# Reading a nanobody interface with a UPF0235 protein

A histidine supplies the only aromatic ring at the site this nanobody was designed to cover on its target, the UPF0235 protein EHM70_12450 from Chloroflexota. It sits on a helix, near strands rich in alanine. All structures here were modeled, and the effects on binding are estimates that no experiment has checked.

Target sequence: MKGAALAVRVTPRASRNEIVEVLTDGTVKVRLTAPPVEGKANDALVDFLSNVLEVPPSRIEIVAGSTGRDKLVSIIDMDAETVHAKILQHLS

Starting nanobody: EVQVVESGGGLVQPGGSLRLSCAASGFGSDYTVAFIGWYRQAPGNQHERVAIINYEGGAEYPDSVKGRFTISRDNAKNTGYLQMNSLKSEDTAVYYCATIFRKRALLLYEYWGQGTQVTVSS

Predicted structure:
């Protein structure tokens, strides 16, 4: 099984769901409307990335940082170059 | 080409221990193994993450294995380990190693091994 990962920093309680920037270390900054309540922000992140990457939510998992703003996200069956390209297409 | 190979699975009695190894190879000198993770899957179930460790040794575990399983890594060998103690019948599964590689600054690649069977049975 092959895939990609994303380092993501989440800002909750935003006015809209959006990708804000990609930092120099590759971290993707994301704003989500969801509240900073355990589980809700994580679910919103998976749903948002599912739409951005055009894959089912079942191919997306938060694998580290589930209780913090800095998260590691796994994406199954999509190469890292394609993931990166789709992220860049959705920059605000 | 990148390869991820698990070893150390087998049959063990309840209360016993096993140590799994995960050897990652096939990189150039500009790759770093940023994360090593262990997952398991029993028939009819989804994959469950049982451990993940970053390059600095910071580890996370779900409650189902916390206190019984310990992940470690040898960065010089690009090898990860899962020490499984106090094994229970519900730990029976195929265990997969997943490695997350950083090439240069931006891209993270994930590769999984083929899995190793762990069976806990009296």
């Amino acid at each position: 099984m092959k895939g990609a990962a994303l380092a993501v920093r989440v800002t909750p309680r935003a006015s809209r769901n959006e990708i804000v920037e990609v930092l120099t270390d590759g971290t993707v900054k994301v704003r989500l409307t969801a509240p900073p309540v355990e589980g809700k922000a994580n679910d919103a992140l998976v749903d948002f990335l599912s739409n951005v990457l055009e894959v089912p939510p079942s191919r997306i998992e938060i694998v580290a940082g589930s209780t913090g703003r800095d998260k590691l996200v796994s994406i199954i069956d999509m190469d890292a170059e394609t993931v990166h390209a789709k992220i860049l297409q959705h920059l605000s | 080409e990148v390869q991820v190979v698990e070893s150390g699975g087998g049959l063990v009695q309840p209360g016993g221990s096993l140590r799994l190894s995960c050897a990652a190879s096939g990189f150039g000198s500009d790759y770093t193994v940023a994360f090593i993770g262990w997952y398991r899957q029993a028939p009819g179930n989804q994959h469950e993450r049982v451990a993940i460790i970053n390059y600095e040794g910071g580890a996370e575990y779900p409650d189902s294995v916390k206190g019984r399983f310990t992940i470690s890594r040898d960065n010089a060998k690009n090898t990860g380990y899962l020490q499984m103690n106090s094994l229970k019948s519900e730990d029976t599964a195929v265990y997969y190693c997943a490695t997350i590689f950083r090439k240069r600054a931006l891209l993270l690649y994930e590769y999984w091994g083929q899995g190793t069977q762990v069976t806990v049975s009296s």

Residues are numbered sequentially along each chain, without an antibody numbering scheme. Every mutation was in the nanobody, and each mutant was built from and compared with the template, the best design up to that point.

## CDR2 and CDR3 against the target's strands

The first mutant combined E60->N in CDR2 with L108->W and Y109->N in CDR3. E60 had touched target A64 and hydrogen-bonded to the G65 backbone. L108 had paired backbones with target A5 and rested against A5 and L6, while Y109 lay on target A80 and E81, hydrogen-bonding to the latter. The mutant came out far behind in the prediction. No reliable binding arrangement emerged, so the damage could not be traced to particular contacts.

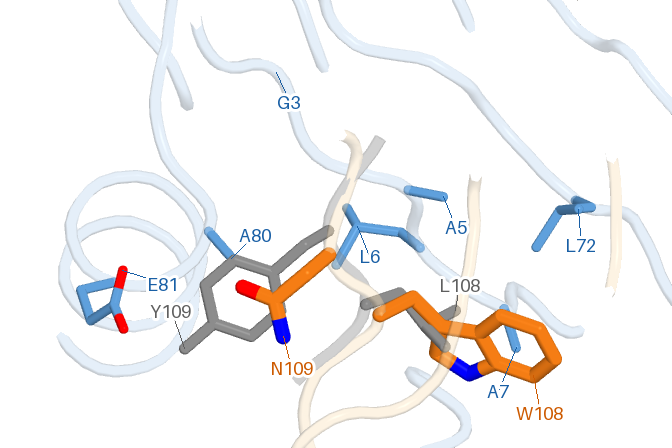
L108->W and Y109->N near target A5, L6, A80 and E81, with old side chains gray, new ones orange and target residues blue. Each close-up shows one of several predicted models, with close polar atoms joined by dashes; a bond that most other predictions lack is treated as absent in the text.

Next came I52->L in CDR2, where isoleucine touched target V63 and A64, and Y111->K in CDR3, where tyrosine lay against target K2. The calculation strongly disfavored the pair. L52 kept only target A64, K111 merely grazed target M1, and binder E60 lost its hydrogen bond. Placing a positive charge near the target's lysine may have compounded the lost packing.

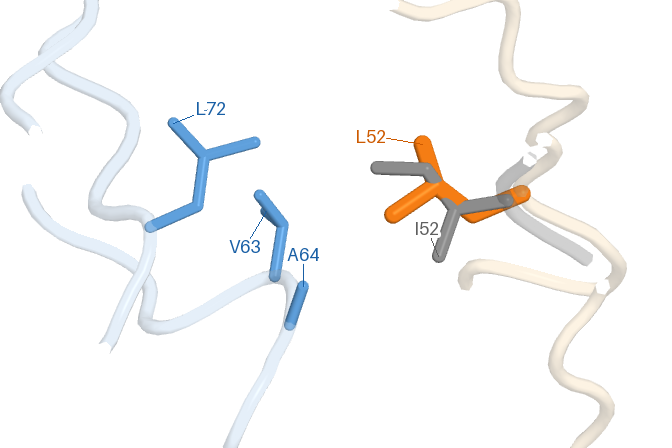
I52->L beside target V63, A64 and L72.

E60->M, L108->G and Y111->T replaced residues that met the target at A64 and G65, at A5 and L6, and at K2, respectively. This mutant fell far behind in the prediction and could not be placed with confidence. Glycine offers no side chain for packing and may have loosened the backbone pairing, though its effect was not isolated.

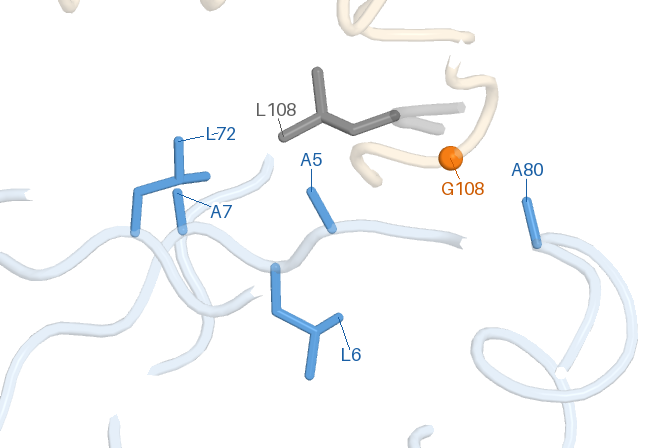
L108->G beside target A5, L6 and A7.

## CDR3 from the target's D25 loop to its N-terminal strand

Y31->F changed a CDR1 residue with no stable target contact. It came with R102->K, where arginine hydrogen-bonded to the target's D25 backbone, and A105->G, where alanine brushed target T24, D25 and G26. The prediction put this mutant level with the template. K102 kept the hydrogen bond, while F31 and G105 had no lasting partners, suggesting that little of importance had changed.

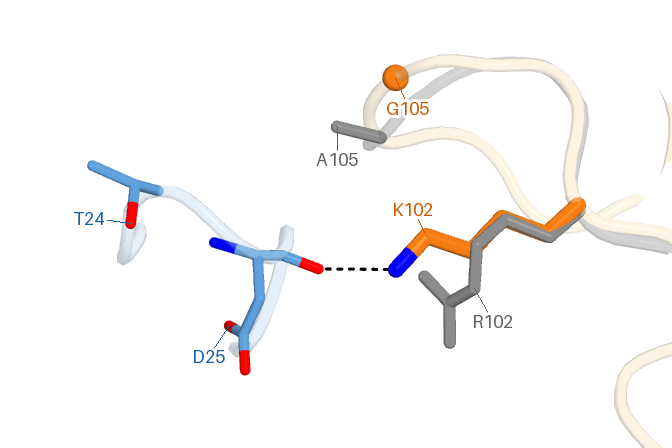
R102->K and A105->G near target T24 and D25.

L107->T altered a leucine lying across A80, E81 and H84 of the target's helix. It was disfavored by the calculation. Threonine reached only A80, so this surface probably needed a longer, more hydrophobic side chain.

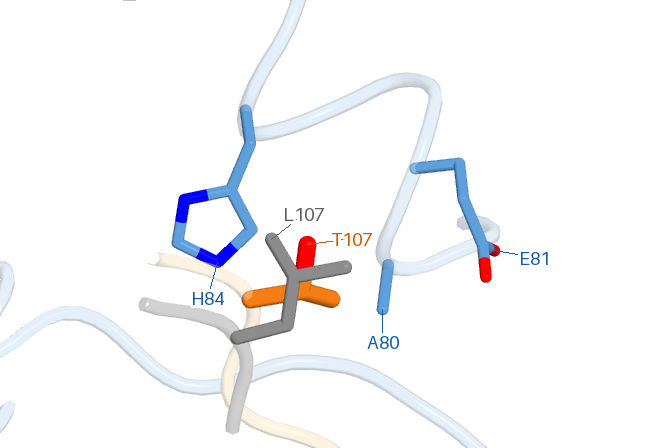
L107->T against target A80, E81 and H84.

E110->I replaced a glutamate that paired backbones with target G3, touched G3 and A4, and hydrogen-bonded to S74. The calculation had no real preference. Isoleucine kept all but the S74 bond. Elsewhere, binder H47 engaged target E61 as binder R49 lost its salt bridge there, and binder Y109 lost its packing against target E81. Backbone pairing may have mattered more than charge at position 110.

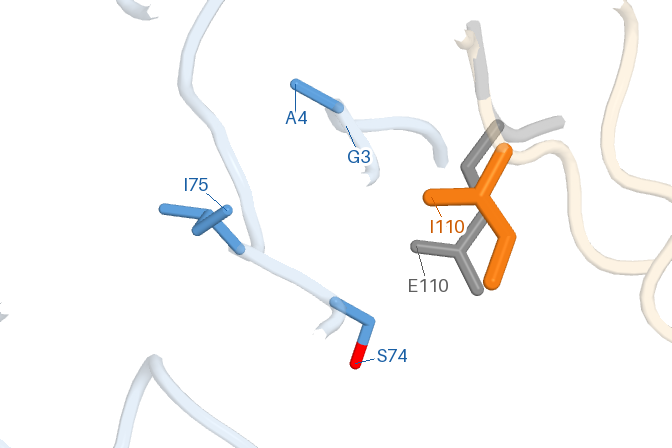
E110->I near target G3, A4 and S74.

R102->K returned alongside R104->S. R102 had bonded to the target's D25 backbone, whereas R104 had no consistent partner. The pair came out ahead in the prediction, and both mutations entered the template. K102 now only skimmed target D25, while binder A105 settled against it. The loop may have fitted more comfortably without the bulky arginines, but neither mutation could be credited alone.

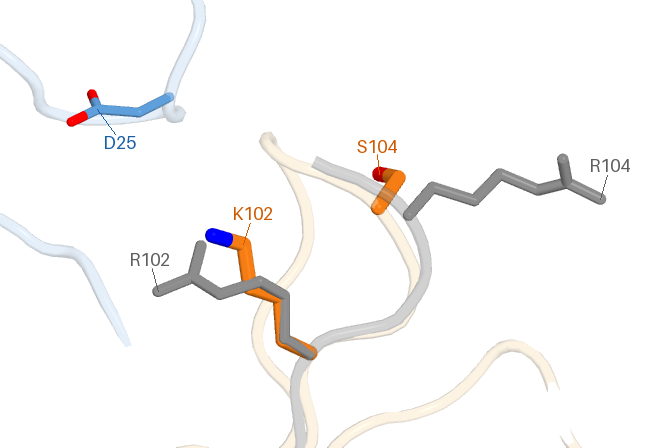
R102->K and R104->S near target D25.

## Side-chain fit on the strands and helix

I52->L was then made alone, at the contact with target V63 and A64. It finished behind the new template in the prediction. Leucine still touched both residues, but binder I100 lost contact with target L72. Leucine and isoleucine differ only in where they branch, so shape probably affected how the nanobody was seated.

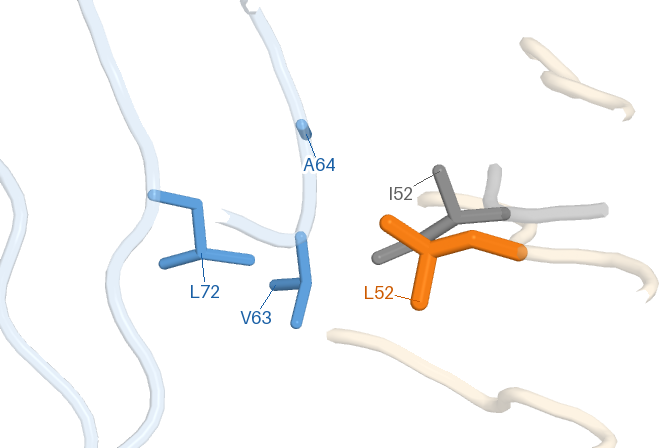
I52->L with target V63, A64 and L72.

L108->N and Y109->I changed the leucine on target A5 and L6 and the tyrosine on target A80 and E81. The result was heavily disfavored by the calculation. N108 kept the backbone pairing and added a hydrogen bond to target A5 but lost L6, and I109 left the helix for target K2. The added polar contact apparently could not repay the lost packing.

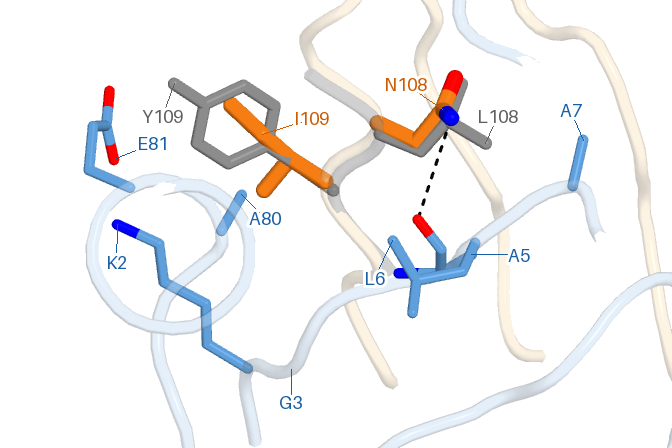
L108->N and Y109->I among target K2, A5, L6, A80 and E81.

Y109->N removed the same ring from the target's helix, and E110->N shortened a residue then hydrogen-bonded to target K2, G3 and S74. In the prediction, this mutant came out far behind. N110 retained the bonds to G3 and S74, but N109 made only glancing contact with target G3, A4 and A80. Since position 110 had tolerated isoleucine, losing the tyrosine was the likelier cause.

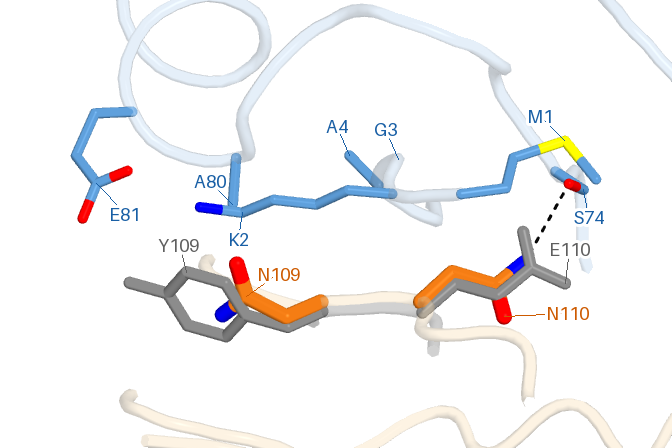
E110->N and Y109->N near target G3, A4, S74, A80 and E81.

## Around target H84 and the adjoining CDR3 loop

A105->L and L106->F enlarged the residues resting on target D25 and H84, respectively. Mutant and template came out about even in the prediction. L105 stayed on D25, and F106 reached target V22 and G26 as well as H84. There seemed to be room for bulk here, but little reward for it.

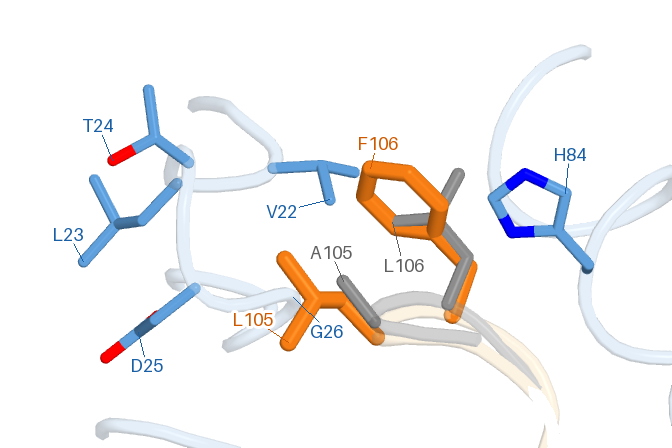
L106->F and A105->L near target V22, D25, G26 and H84.

E60->D shortened the glutamate at target A64 and G65, while L106->I reshaped the leucine on target H84. The calculation disfavored this combination. I106 kept H84 and added target G26, but D60 had no stable contact. Binder I52 also lost target A64, and binder R49 lost a hydrogen bond to the target's I62 backbone. Aspartate carried the same charge but probably lacked the reach.

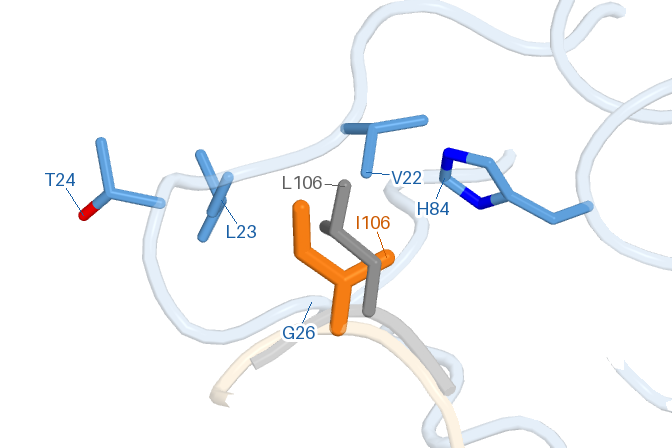
L106->I near target G26 and H84.

F101->L changed a CDR3 residue that made no sustained contact with the target. The calculation favored it, and it was carried into the template. Leucine made no sustained contact either, so the contacts did not explain the gain.

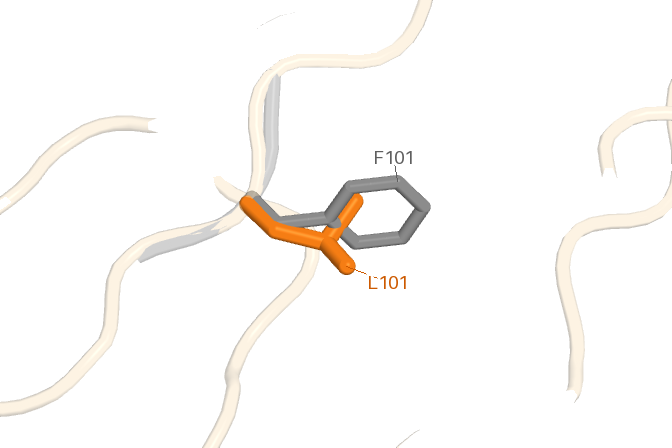
F101->L, with no target residue near enough to be drawn.

## CDR1 and CDR2 over target A64 and L72

F35->Y added a hydroxyl to the CDR1 ring on target L72, and E60->D again shortened the side chain at target A64 and G65. Together they came out behind in the prediction. Y35 stayed on L72, but D60 scarcely reached its former partners. Binder R49 lost its salt bridge to target E61, and binder I52 lost target A64. The resemblance to the earlier aspartate mutant pointed toward position 60.

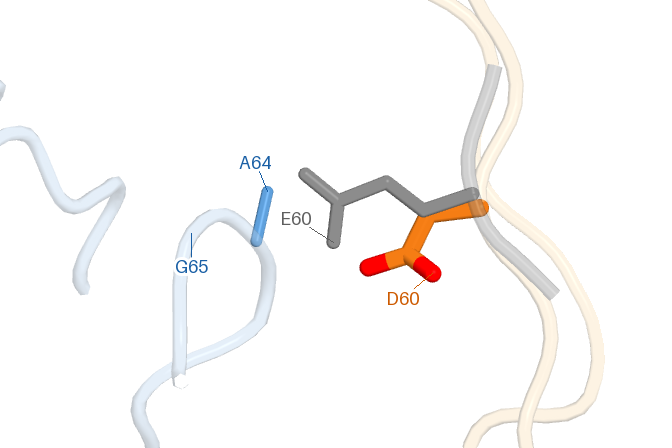
E60->D beside target A64 and G65.

F35->L, E60->Y and L107->K altered the contacts with target L72, with target A64 and G65, and with the target's helix. The calculation disfavored them by a wide margin and gave no dependable model of the complex. A smaller residue at 35, a bulky ring at 60 or a charge at 107 could each have contributed.

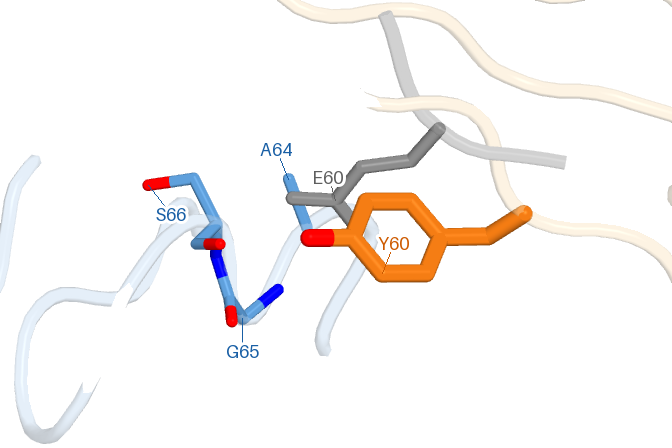
E60->Y beside target A64, G65 and S66.

F35->Y, at the contact with target L72, was next combined with V33->I and K103->N, at positions lacking regular target partners. This mutant was favored by the calculation and became the template. Y35 remained on L72, I33 and N103 gained no regular partners, and binder L106 shifted from target H84 to D25. A change in loop shape was plausible, though no single mutation could claim the gain.

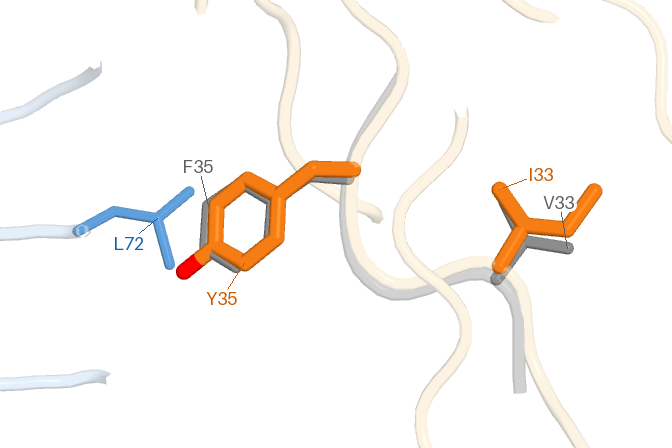
F35->Y and V33->I near target L72.

## The CDR3 strand and its neighbors

I52->L, L108->V and Y111->A changed residues that met the target at V63 and A64, at A5 and L6, and at K2. The prediction left this mutant far behind, with no trustworthy placement on the target. I52->L had already been disfavored alone, and trimming the CDR3 side chains probably cost further packing.

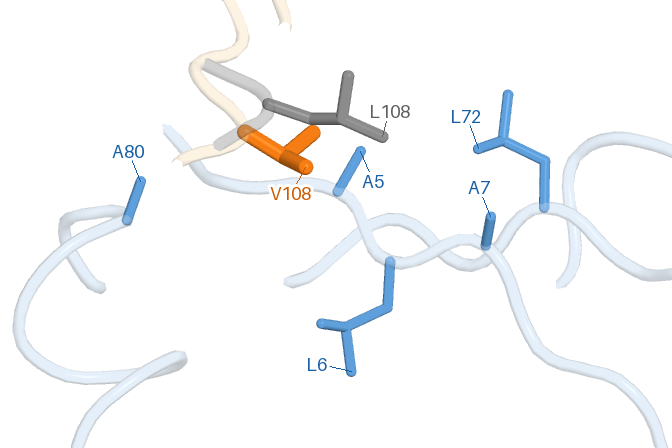
L108->V beside target A5, L6 and A7.

L107->D and Y109->H replaced residues lying on the target's helix, and L108->Y replaced the leucine on target A5 and L6. These mutations were strongly disfavored by the calculation. D107 and H109 packed only against target A80, with the aspartate close to negatively charged target E81. Y108 kept its pairing with target A5 but exchanged L6 for A7. Charge repulsion and poorer coverage of the helix were likely contributors.

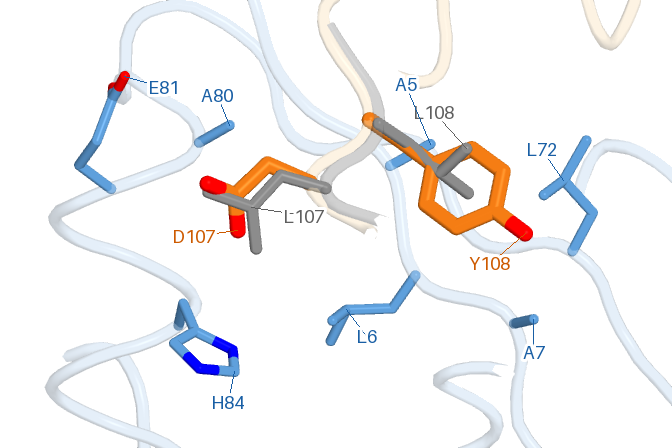
L108->Y and L107->D among target A5, L6, A7, A80, E81 and H84.

I100->L, at target A5 and L72, was joined by E110->Q, at target G3, A4 and S74, and Y111->L, at target K2. The mutant came out behind in the prediction. L100 and Q110 preserved their contacts, and Q110 added a hydrogen bond to the target's A4 backbone, but L111 only brushed target M1 and K2. Losing the ring against the lysine was the most visible candidate cause.

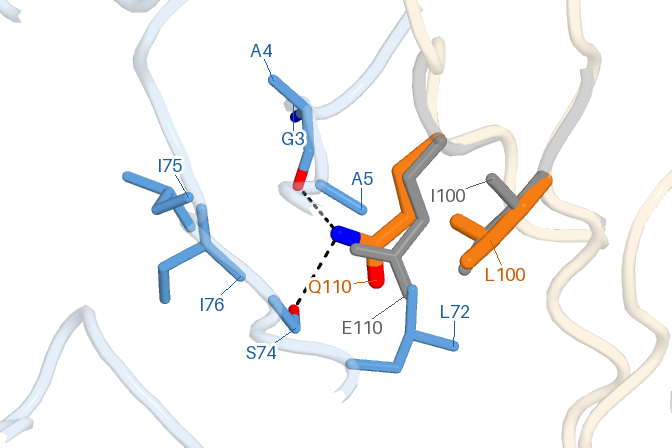
E110->Q and I100->L near target G3, A4, A5, L72 and S74.

## The whole interface

The best design carried V33->I, F35->Y, F101->L, R102->K, K103->N and R104->S. It came out far ahead of the starting nanobody in the prediction, with a confidently modeled interface.

Final nanobody: EVQVVESGGGLVQPGGSLRLSCAASGFGSDYTIAYIGWYRQAPGNQHERVAIINYEGGAEYPDSVKGRFTISRDNAKNTGYLQMNSLKSEDTAVYYCATILKNSALLLYEYWGQGTQVTVSS

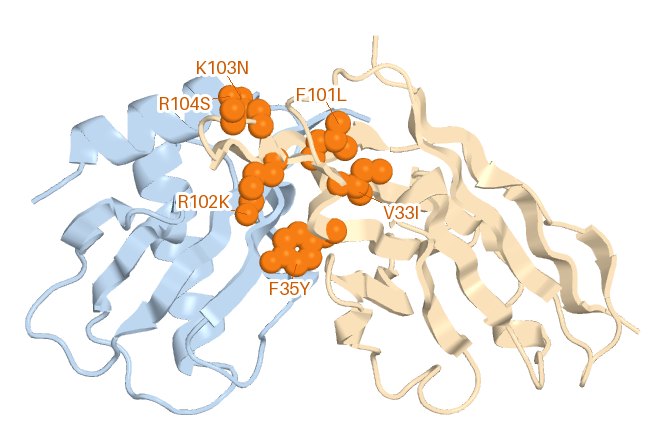
The final complex, with the target pale blue, the binder pale orange and side chains that differ from the start as orange spheres.

Against this target, the predictions favored a binder that paired its backbone with the N-terminal segment through positions 108, 110 and 112. Around that pairing, they favored hydrophobic L107 and aromatic Y109 on the helix, L108 against target A5 and L6, and the ring of Y111 along target K2. On the neighboring surface, they favored beta-branched I52, a glutamate at 60 long enough to reach the target's G65 backbone, and an aromatic residue at 35 over target L72, with binder R49 and I100 adding contacts.

Binder positions 105, 106 and 110 tolerated some change, and the predicted gains came mostly with mutations outside the direct contacts. The calculation disfavored designs with leucine at 52, a shortened acid at 60, a small polar or charged residue at 107, especially an acid near target E81, or any tested replacement of L108, Y109 or Y111.